Biochemist: The target is a phage tail assembly protein: MNPMQPDPAANDSQADASAAAAIAAPDHDDPATHTLDTPLVRGNQTITSITLRKPKSGELRGVSLSDLVSLDVVALSKVLPRISSPMLTEADVAAIDPADLVQLGGIFAGFLMPKAVKSRLASQTA

The starting antibody Fv is: VH: EVQLVESGGGLVQPGGSLRLSCAASGFTFIIADMSWVRQAPGKGPEWVANITFILGMTHYVDSVKGRFTISRDNAKNSLYLQMNSLRAEDTAVYYCARPRLFYKALAYWGQGTLVTVSS VL: DIQMTQSPSSLSASVGDRVTVTCRASEFIDFRLNWYQQKPGKAPKVLIYAASNLQSGVPSRFSGSGSGTDFTLTISSLQPEDFATYYCQQDYGFPWTFGQGTKLEIK

Here is the predicted structure of the unmutated complex.
């Protein structure tokens, strides 16, 4: 709940391009994996990649749909733990480097967007 | 550089209609939530409406529900506000604005377009 | 709706002064408070988001603090370009709402 948590700059065109690329990546029935640019250290464990799967409706419980579709940071902190492997905590999500959070947010957004929209985004990006 | 350019403002009589447009460039519009914010003369800003990029969900301030419609055309990188049944209290500068990724602060604003509703 | 009340509504200060503006929400909004600066004839410009995070490109003399219902914007050493009206705004829930503003005049 500390507002000093990691934050990608809203006016950073690099963050926009990274999110767009993650959303436009080829759709897959299997879970999507992101290799962390900045490994997450917890205790003696170092997490170097995170796999996200498409959430089931029950896994969205307690989080407003409008916050989720806006990729709100609090909404992501609650849902990513429920769909990640290795299983993350809310504290783990808060510790993720902002550039990696952009990629994970893009993967999550891709699960919620129609194929036609993702195809259009792919054709618009170089 | 992000650019948001509003147009379509003008003078209109009560009960009339206007359609505002916002042309966006310098960012990937199709993955951005978008808002309209208005500011009446001598007053603070008032958020009016928002549309999300996932599912196109819309939200409105109560005073405009049923009269205003926010929409987007991703092919034209454009945001719209259709304003019907206009009233004097709708007189304001209307801004197109874009929230931050992950946090909802309105980080990008256009220059605004003036709407005057007067007999 | 969540009402945002700013204090003071106006103030005057000298270059180099430390200036503090407060904002109170009518109900709990956690950290979801943003601060904007607006100069005459211009759109608002975000300074602080999520109560205490400094927007990129904003001078470090600006800082924000608070959580829950009470929030503060501080300018540690006032500069001539800081003459403006300052608004707080909550994004905890729709409709998002702004305070009525604090006009800062530099002597």
């Amino acid at each position: 709940m500390n507002p000093m948590q990691p934050d990608p700059a809203a006016n950073d065109s690099q963050a926009d391009a990274s999110a767009a690329a993650a959303i436009a990546a080829p759709d897959h029935d299997d879970p999507a994996t992101h290799t962390l640019d900045t490994p997450l250290v917890r205790g003696n464990q170092t997490i170097t990649s995170i796999t996200l799967r498409k959430p089931k409706s029950g896994e969205l419980r307690g989080v407003s749909l409008s916050d989720l579709v806006s990729l709100d940071v609090v909404a992501l902190s609650k849902v990513l733990p429920r769909i990640s492997s290795p299983m993350l905590t809310e504290a783990d999500v808060a510790a993720i480097d902002p550039a990696d959070l952009v990629q994970l947010g893009g993967i999550f957004a891709g699960f919620l967007m129609p194929k036609a929209v993702k195809s259009r985004l792919a054709s618009q990006t170089a | 550089e992000v650019q948001l350019v509003e147009s379509g403002g003008g003078l209109v009589q009560p009960g009339g209609s206007l359609r505002l447009s916002c042309a966006a460039s310098g960012f990937t519009f199709i993955i951005a939530d978008m808002s309209w914010v208005r500011q009446a003369p001598g007053k603070g800003p008032e958020w009016v409406a928002n549309i999300t990029f996932i599912l196109g969900m819309t939200h409105y301030v109560d005073s405009v529900k049923g009269r205003f419609t926010i929409s987007r055309d991703n092919a034209k990188n454009s945001l719209y506000l259709q304003m019907n049944s206009l009233r004097a209290e709708d007189t304001a500068v209307y801004y197109c604005a874009r929230p931050r990724l992950f946090y909802k602060a309105l980080a990008y604003w256009g220059q605004g377009t003036l709407v005057t509703v007067s007999s | 709706d969540i009402q945002m009340t700013q204090s003071p509504s106006s103030l005057s200060a000298s270059v180099g002064d430390r200036v503090t503006v407060t904002c109170r929400a009518s109900e709990f909004i956690d950290f979801r408070l943003n601060w904007y600066q607006q100069k005459p004839g211009k759109a608002p410009k975000v300074l602080i988001y999520a109560a205490s995070n400094l927007q990129s490109g904003v001078p470090s003399r600006f800082s924000g603090s608070g959580s829950g219902t009470d929030f503060t914007l501080t300018i540690s050493s006032l500069q001539p370009e800081d003459f403006a009206t300052y608004y707080c705004q909550q994004d905890y829930g729709f409709p998002w709402t702004f305070g009525q503003g604090t006009k800062l005049e530099i002597k």

How does it sit?

Structural biologist: Structures and outcomes here all come from prediction, with nothing measured. Numbering is sequential along each chain, with H: and L: marking the antibody and target residues unprefixed. H:Phe53 and H:Ile54 cover a hydrophobic patch around Ala109, while H:Phe102 nestles among Leu71, Leu76, Leu101 and Val102. H:Arg98, H:Arg100, H:Lys104 and L:Arg32 pair with target aspartates.

Biochemist: Take H:F27R + H:D33Q. H:Phe27 grazes Asp16, and H:Asp33 hydrogen-bonds to Ser70.

Structural biologist: Predicted affinity decreases, so the parent stays. The arginine finds no lasting partner, and the glutamine only brushes Ser70, perhaps being too long for that bond. The pose shifts, pulling H:Ile30 off Val117 and Arg120.

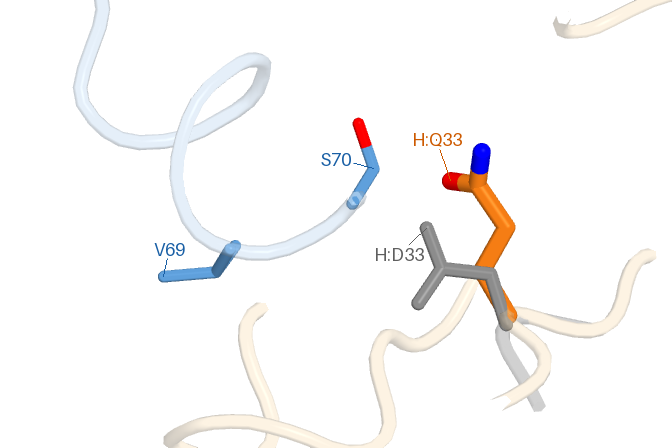
H:D33Q beside Val69 and Ser70, with the old side chain gray, the new orange and the target blue. These views use one predicted model apiece and draw its polar contacts as dashes; the discussion ignores those that don't recur across predictions.

Biochemist: What about H:T52G + H:R98L + H:L101R + L:F94W? H:Thr52 rests on Val69 and H:Arg98 pairs with Asp16; the other two make glancing contacts.

Structural biologist: This is expected to be a much weaker binder, with no reliable placement to inspect. Losing a salt bridge and putting charge beside hydrophobic Leu71 could both contribute.

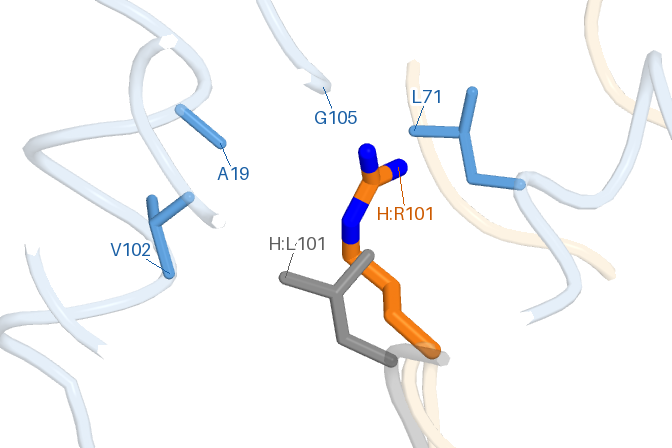
H:L101R overlaid on the parent's pose, near Ala19, Leu71, Val102 and Gly105.

Biochemist: And H:D33Y + H:R100H + L:S52D + L:S56Q? H:Asp33 bonds to Ser70, H:Arg100 pairs with Asp7, and the serines contribute little contact.

Structural biologist: The modelled interaction gets far weaker. Tyrosine lies against Ser70 without the hydrogen bond, and the mostly uncharged histidine forms no salt bridge. Those polar losses may explain it.

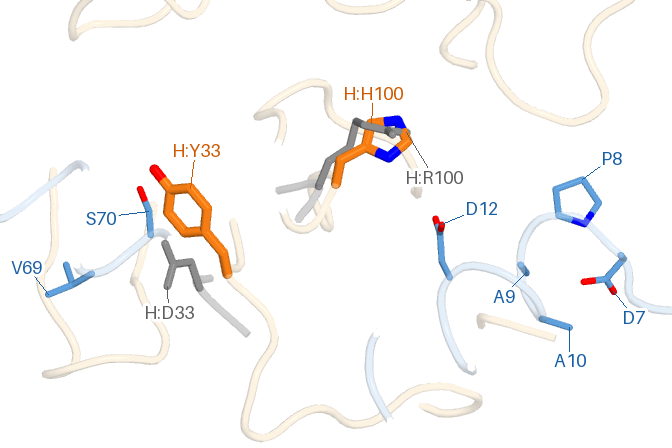
H:R100H and H:D33Y with Asp7, Asp12, Val69 and Ser70.

Biochemist: H:D33N + L:S56Y again changes the Ser70 partner and a serine with no stable contact.

Structural biologist: The pair is predicted to be beneficial and becomes the parent. H:Asn33 bonds to the Ser70 backbone, L:Tyr56 meets Ala10, and L:Arg32 gains a salt bridge to Asp67. A small neutral amide may suit this acidic neighborhood, though either change could be responsible.

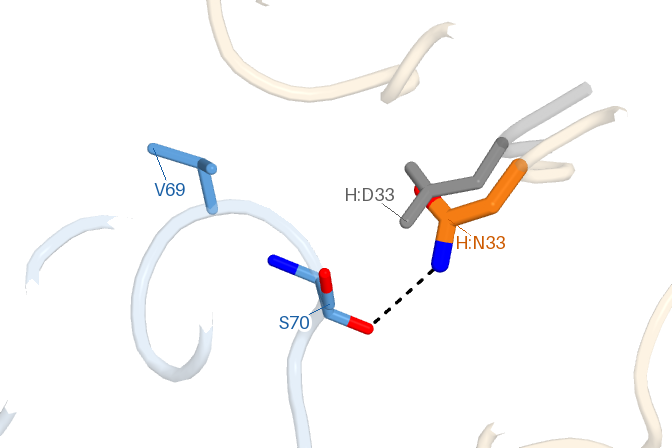
H:D33N next to Val69 and Ser70.

Biochemist: Then H:N33P + L:Y56F, replacing the residues on Ser70 and Ala10?

Structural biologist: That is expected to reduce affinity. Phenylalanine moves to Pro8, and H:Phe53 loses Leu71 and Ala109. Proline cannot donate a hydrogen bond, which probably costs the hold on Ser70.

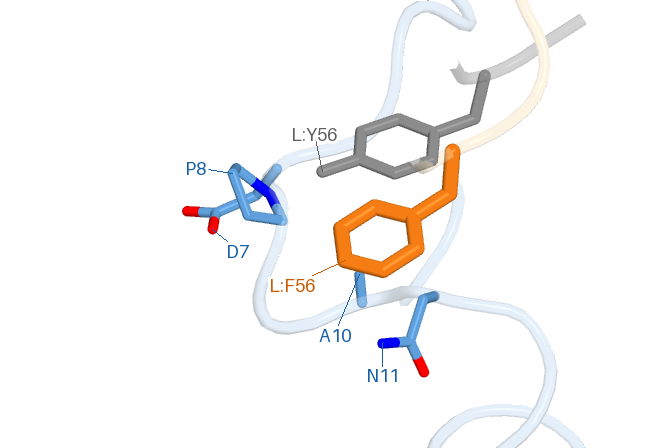
L:Y56F near Asp7, Pro8, Ala10 and Asn11.

Biochemist: Consider H:F53L + H:L101V + H:Y103F + L:Y49N. H:Phe53 spans Leu71, Ala109 and Met113, H:Tyr103 contacts Val73, and the others touch lightly.

Structural biologist: Predicted affinity falls sharply. H:Leu53 keeps only Met113, H:Phe103 turns to Pro6, and H:Lys104 loses its Asp72 salt bridge. Leucine may be too small to span the patch.

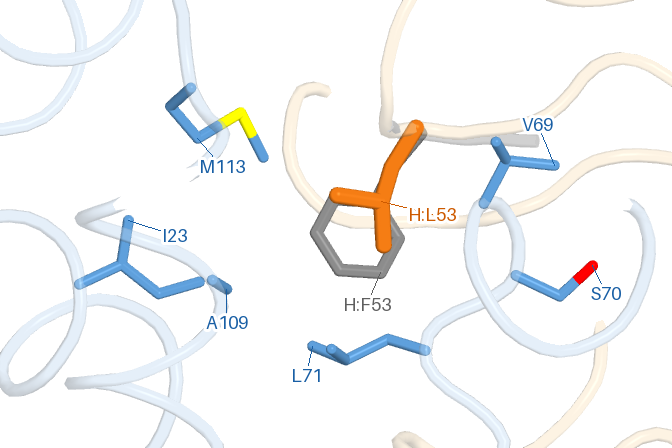
H:F53L with Leu71, Ala109 and Met113.

Biochemist: How about H:F53L + H:I54T + L:Y49L? Alongside H:Phe53, H:Ile54 covers Val69, Ala109 and Leu112; L:Tyr49 skims Pro6 and Asp7.

Structural biologist: They are predicted to be strongly deleterious, and the pose is uncertain. Shrinking both heavy-chain residues and making one polar plausibly undermines the hydrophobic contact.

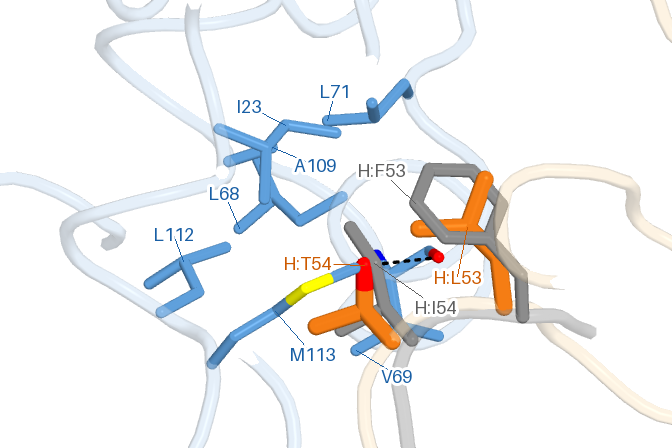
H:F53L and H:I54T with Val69, Leu71, Ala109, Leu112 and Met113.

Biochemist: In H:K104N + L:Y49F + L:Y56V, the lysine starts out bridging Asp67 and Asp72, with the tyrosines near Asp7 and Ala10.

Structural biologist: A far weaker binder is expected. L:Phe49 reaches Pro8, but asparagine replaces neither salt bridge, and L:Arg32 also loses Asp67. That acidic pair likely needs positive charge.

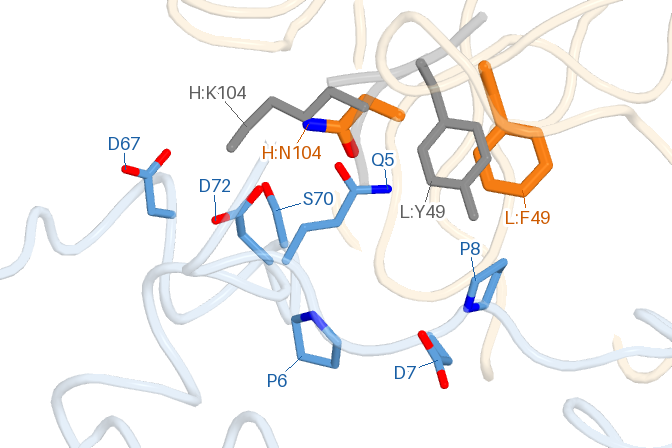
H:K104N and L:Y49F with Asp7, Pro8, Asp67 and Asp72.

Biochemist: Next is H:T28I + H:R100K + H:L101M + H:L106F. H:Thr28 sits on Ala20, H:Arg100 pairs with Asp7, H:Leu101 grazes Ala15 and Val102, and H:Leu106 has no regular partner.

Structural biologist: Predicted affinity increases, and all four carry forward. H:Ile28 lies against Asp16, H:Lys100 keeps the salt bridge, and H:Phe106 stays off the target. H:Met101 settles onto Ala19 and Val102, so its flexible reach may help, though no change is isolated.

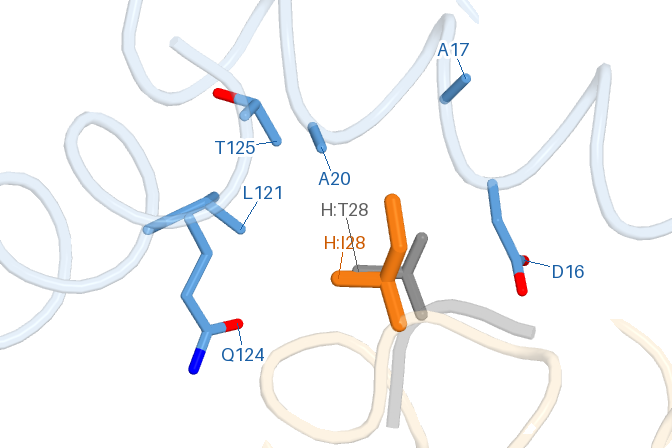
H:T28I near Asp16, Ala20, Leu121 and Thr125.

Biochemist: What of H:I31E + H:L55G? H:Ile31 contacts Asp16, Ile23 and Leu121, and H:Leu55 contacts Val69.

Structural biologist: These are expected to reduce affinity greatly. Glutamate bonds to the Ala20 backbone but brings negative charge close to Asp16, while glycine gives up Val69. Repulsion and lost packing are both plausible causes.

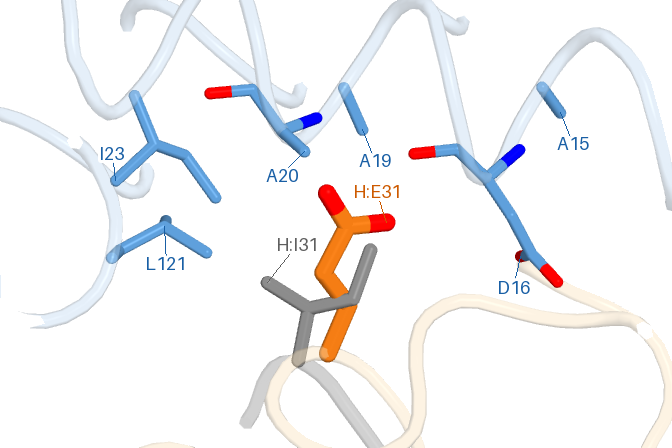
H:I31E among Asp16, Ala19, Ala20, Ile23 and Leu121.

Biochemist: And H:G56D + H:P99L + L:F94K? Only L:Phe94 reaches the target, brushing Ser66.

Structural biologist: The modelled interaction gets stronger, making this the parent. L:Lys94 hydrogen-bonds to Ser66, H:Ile54 gains a backbone bond with Val69, and H:Leu55 moves to Pro114. H:Asp56 and H:Leu99 make no lasting contact, so any effect of theirs may come through loop shape.

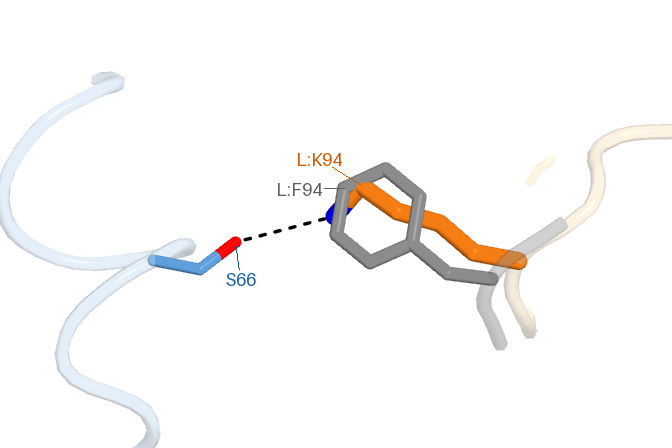
L:F94K beside Ser66.

Biochemist: H:N33D + H:D56G + H:M101L restores three starting residues. H:Asn33 holds Ser70, H:Asp56 is free, and H:Met101 contacts Ala15, Ala19 and Val102.

Structural biologist: The step is predicted to be highly deleterious. Aspartate still bonds to Ser70, but leucine only skims its neighbors, and H:Ile30 loses Arg120 and Gln124. This suggests that at least one of the three replaced residues matters.

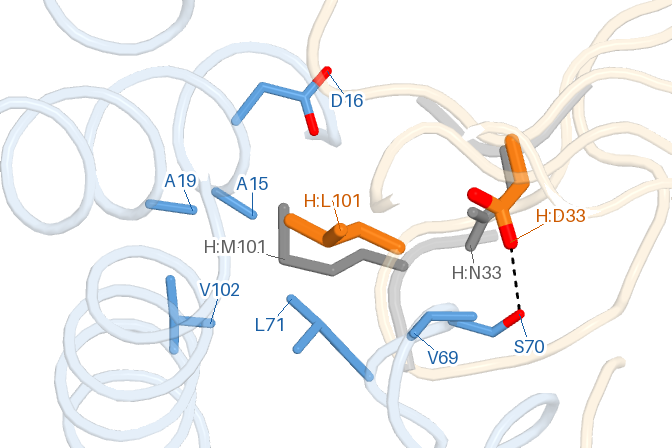
H:M101L and H:N33D with Ala15, Ala19, Ser70 and Val102.

Biochemist: What about H:I28N + L:Y56E? H:Ile28 now contacts Asp16 and Thr125, while L:Tyr56 just reaches Ala10 and Asn11.

Structural biologist: That is predicted to be neutral, so the parent stays. Asparagine bonds to Asp16, and glutamate to the Asp12 backbone. Repulsion from Asp12 and lost packing on Val73 and Val102 may offset those gains.

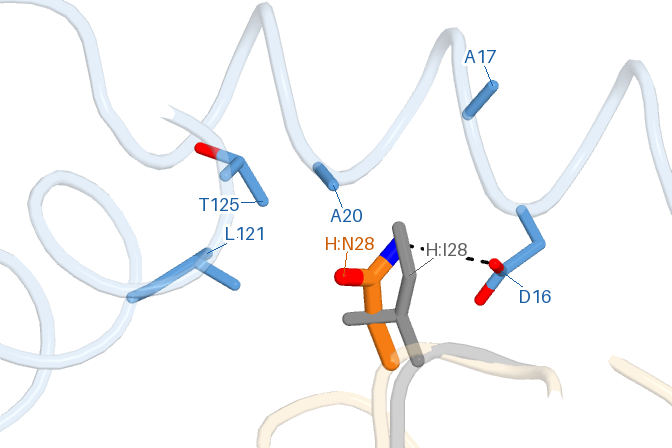
H:I28N near Asp16, Ala20, Leu121 and Thr125.

Biochemist: And H:K100R + H:F102S + L:F31M? H:Lys100 now pairs with Asp12, H:Phe102 fills its hydrophobic pocket, and L:Phe31 rests on Val74.

Structural biologist: Predicted affinity drops steeply, and no dependable pose emerges. Earlier parents accommodate H:Arg100, so I suspect the serine, which would leave the pocket largely empty.

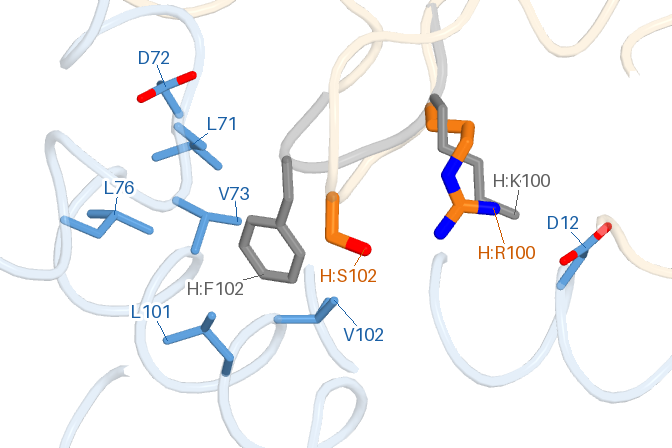
H:F102S and H:K100R with Asp12, Leu71, Val73, Leu76, Leu101 and Val102.

Biochemist: Which design comes out best?

Structural biologist: The one carrying H:T28I + H:D33N + H:G56D + H:P99L + H:R100K + H:L101M + H:L106F + L:S56Y + L:F94K: VH: EVQLVESGGGLVQPGGSLRLSCAASGFIFIIANMSWVRQAPGKGPEWVANITFILDMTHYVDSVKGRFTISRDNAKNSLYLQMNSLRAEDTAVYYCARLKMFYKAFAYWGQGTLVTVSS VL: DIQMTQSPSSLSASVGDRVTVTCRASEFIDFRLNWYQQKPGKAPKVLIYAASNLQYGVPSRFSGSGSGTDFTLTISSLQPEDFATYYCQQDYGKPWTFGQGTKLEIK

It is expected to be a much stronger binder than the start, with a confidently modelled interface.

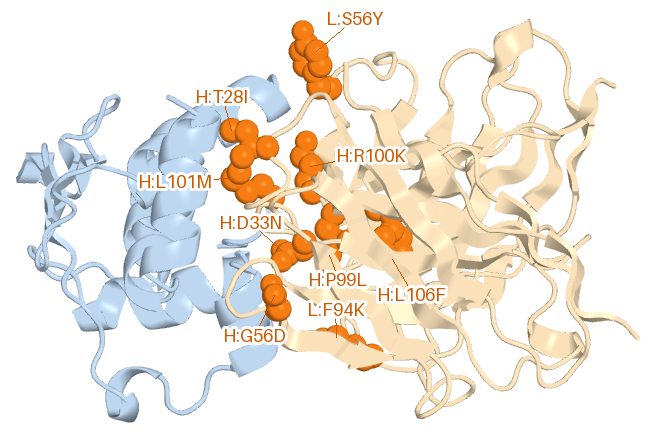
The final complex, with the target pale blue, the antibody pale orange and changed side chains as orange spheres.

Biochemist: So what does this target want?

Structural biologist: Every step combines changes, so individual roles are inferred. The predictions favor large hydrophobic residues: H:Phe53 and H:Ile54 over Ala109 and Met113, H:Phe102 in the Leu76 pocket, and H:Met101 against Ala19 and Val102. They favor positive charge at H:98, H:100, H:104 and L:32, facing Asp16, Asp12, Asp67 and Asp72, and hydrogen-bond donors at H:33 and L:94 for Ser70 and Ser66. H:28 and L:56 appear more tolerant. They argue against shrinking the hydrophobic anchors, removing salt bridges, or placing an acid at H:31 beside Asp16.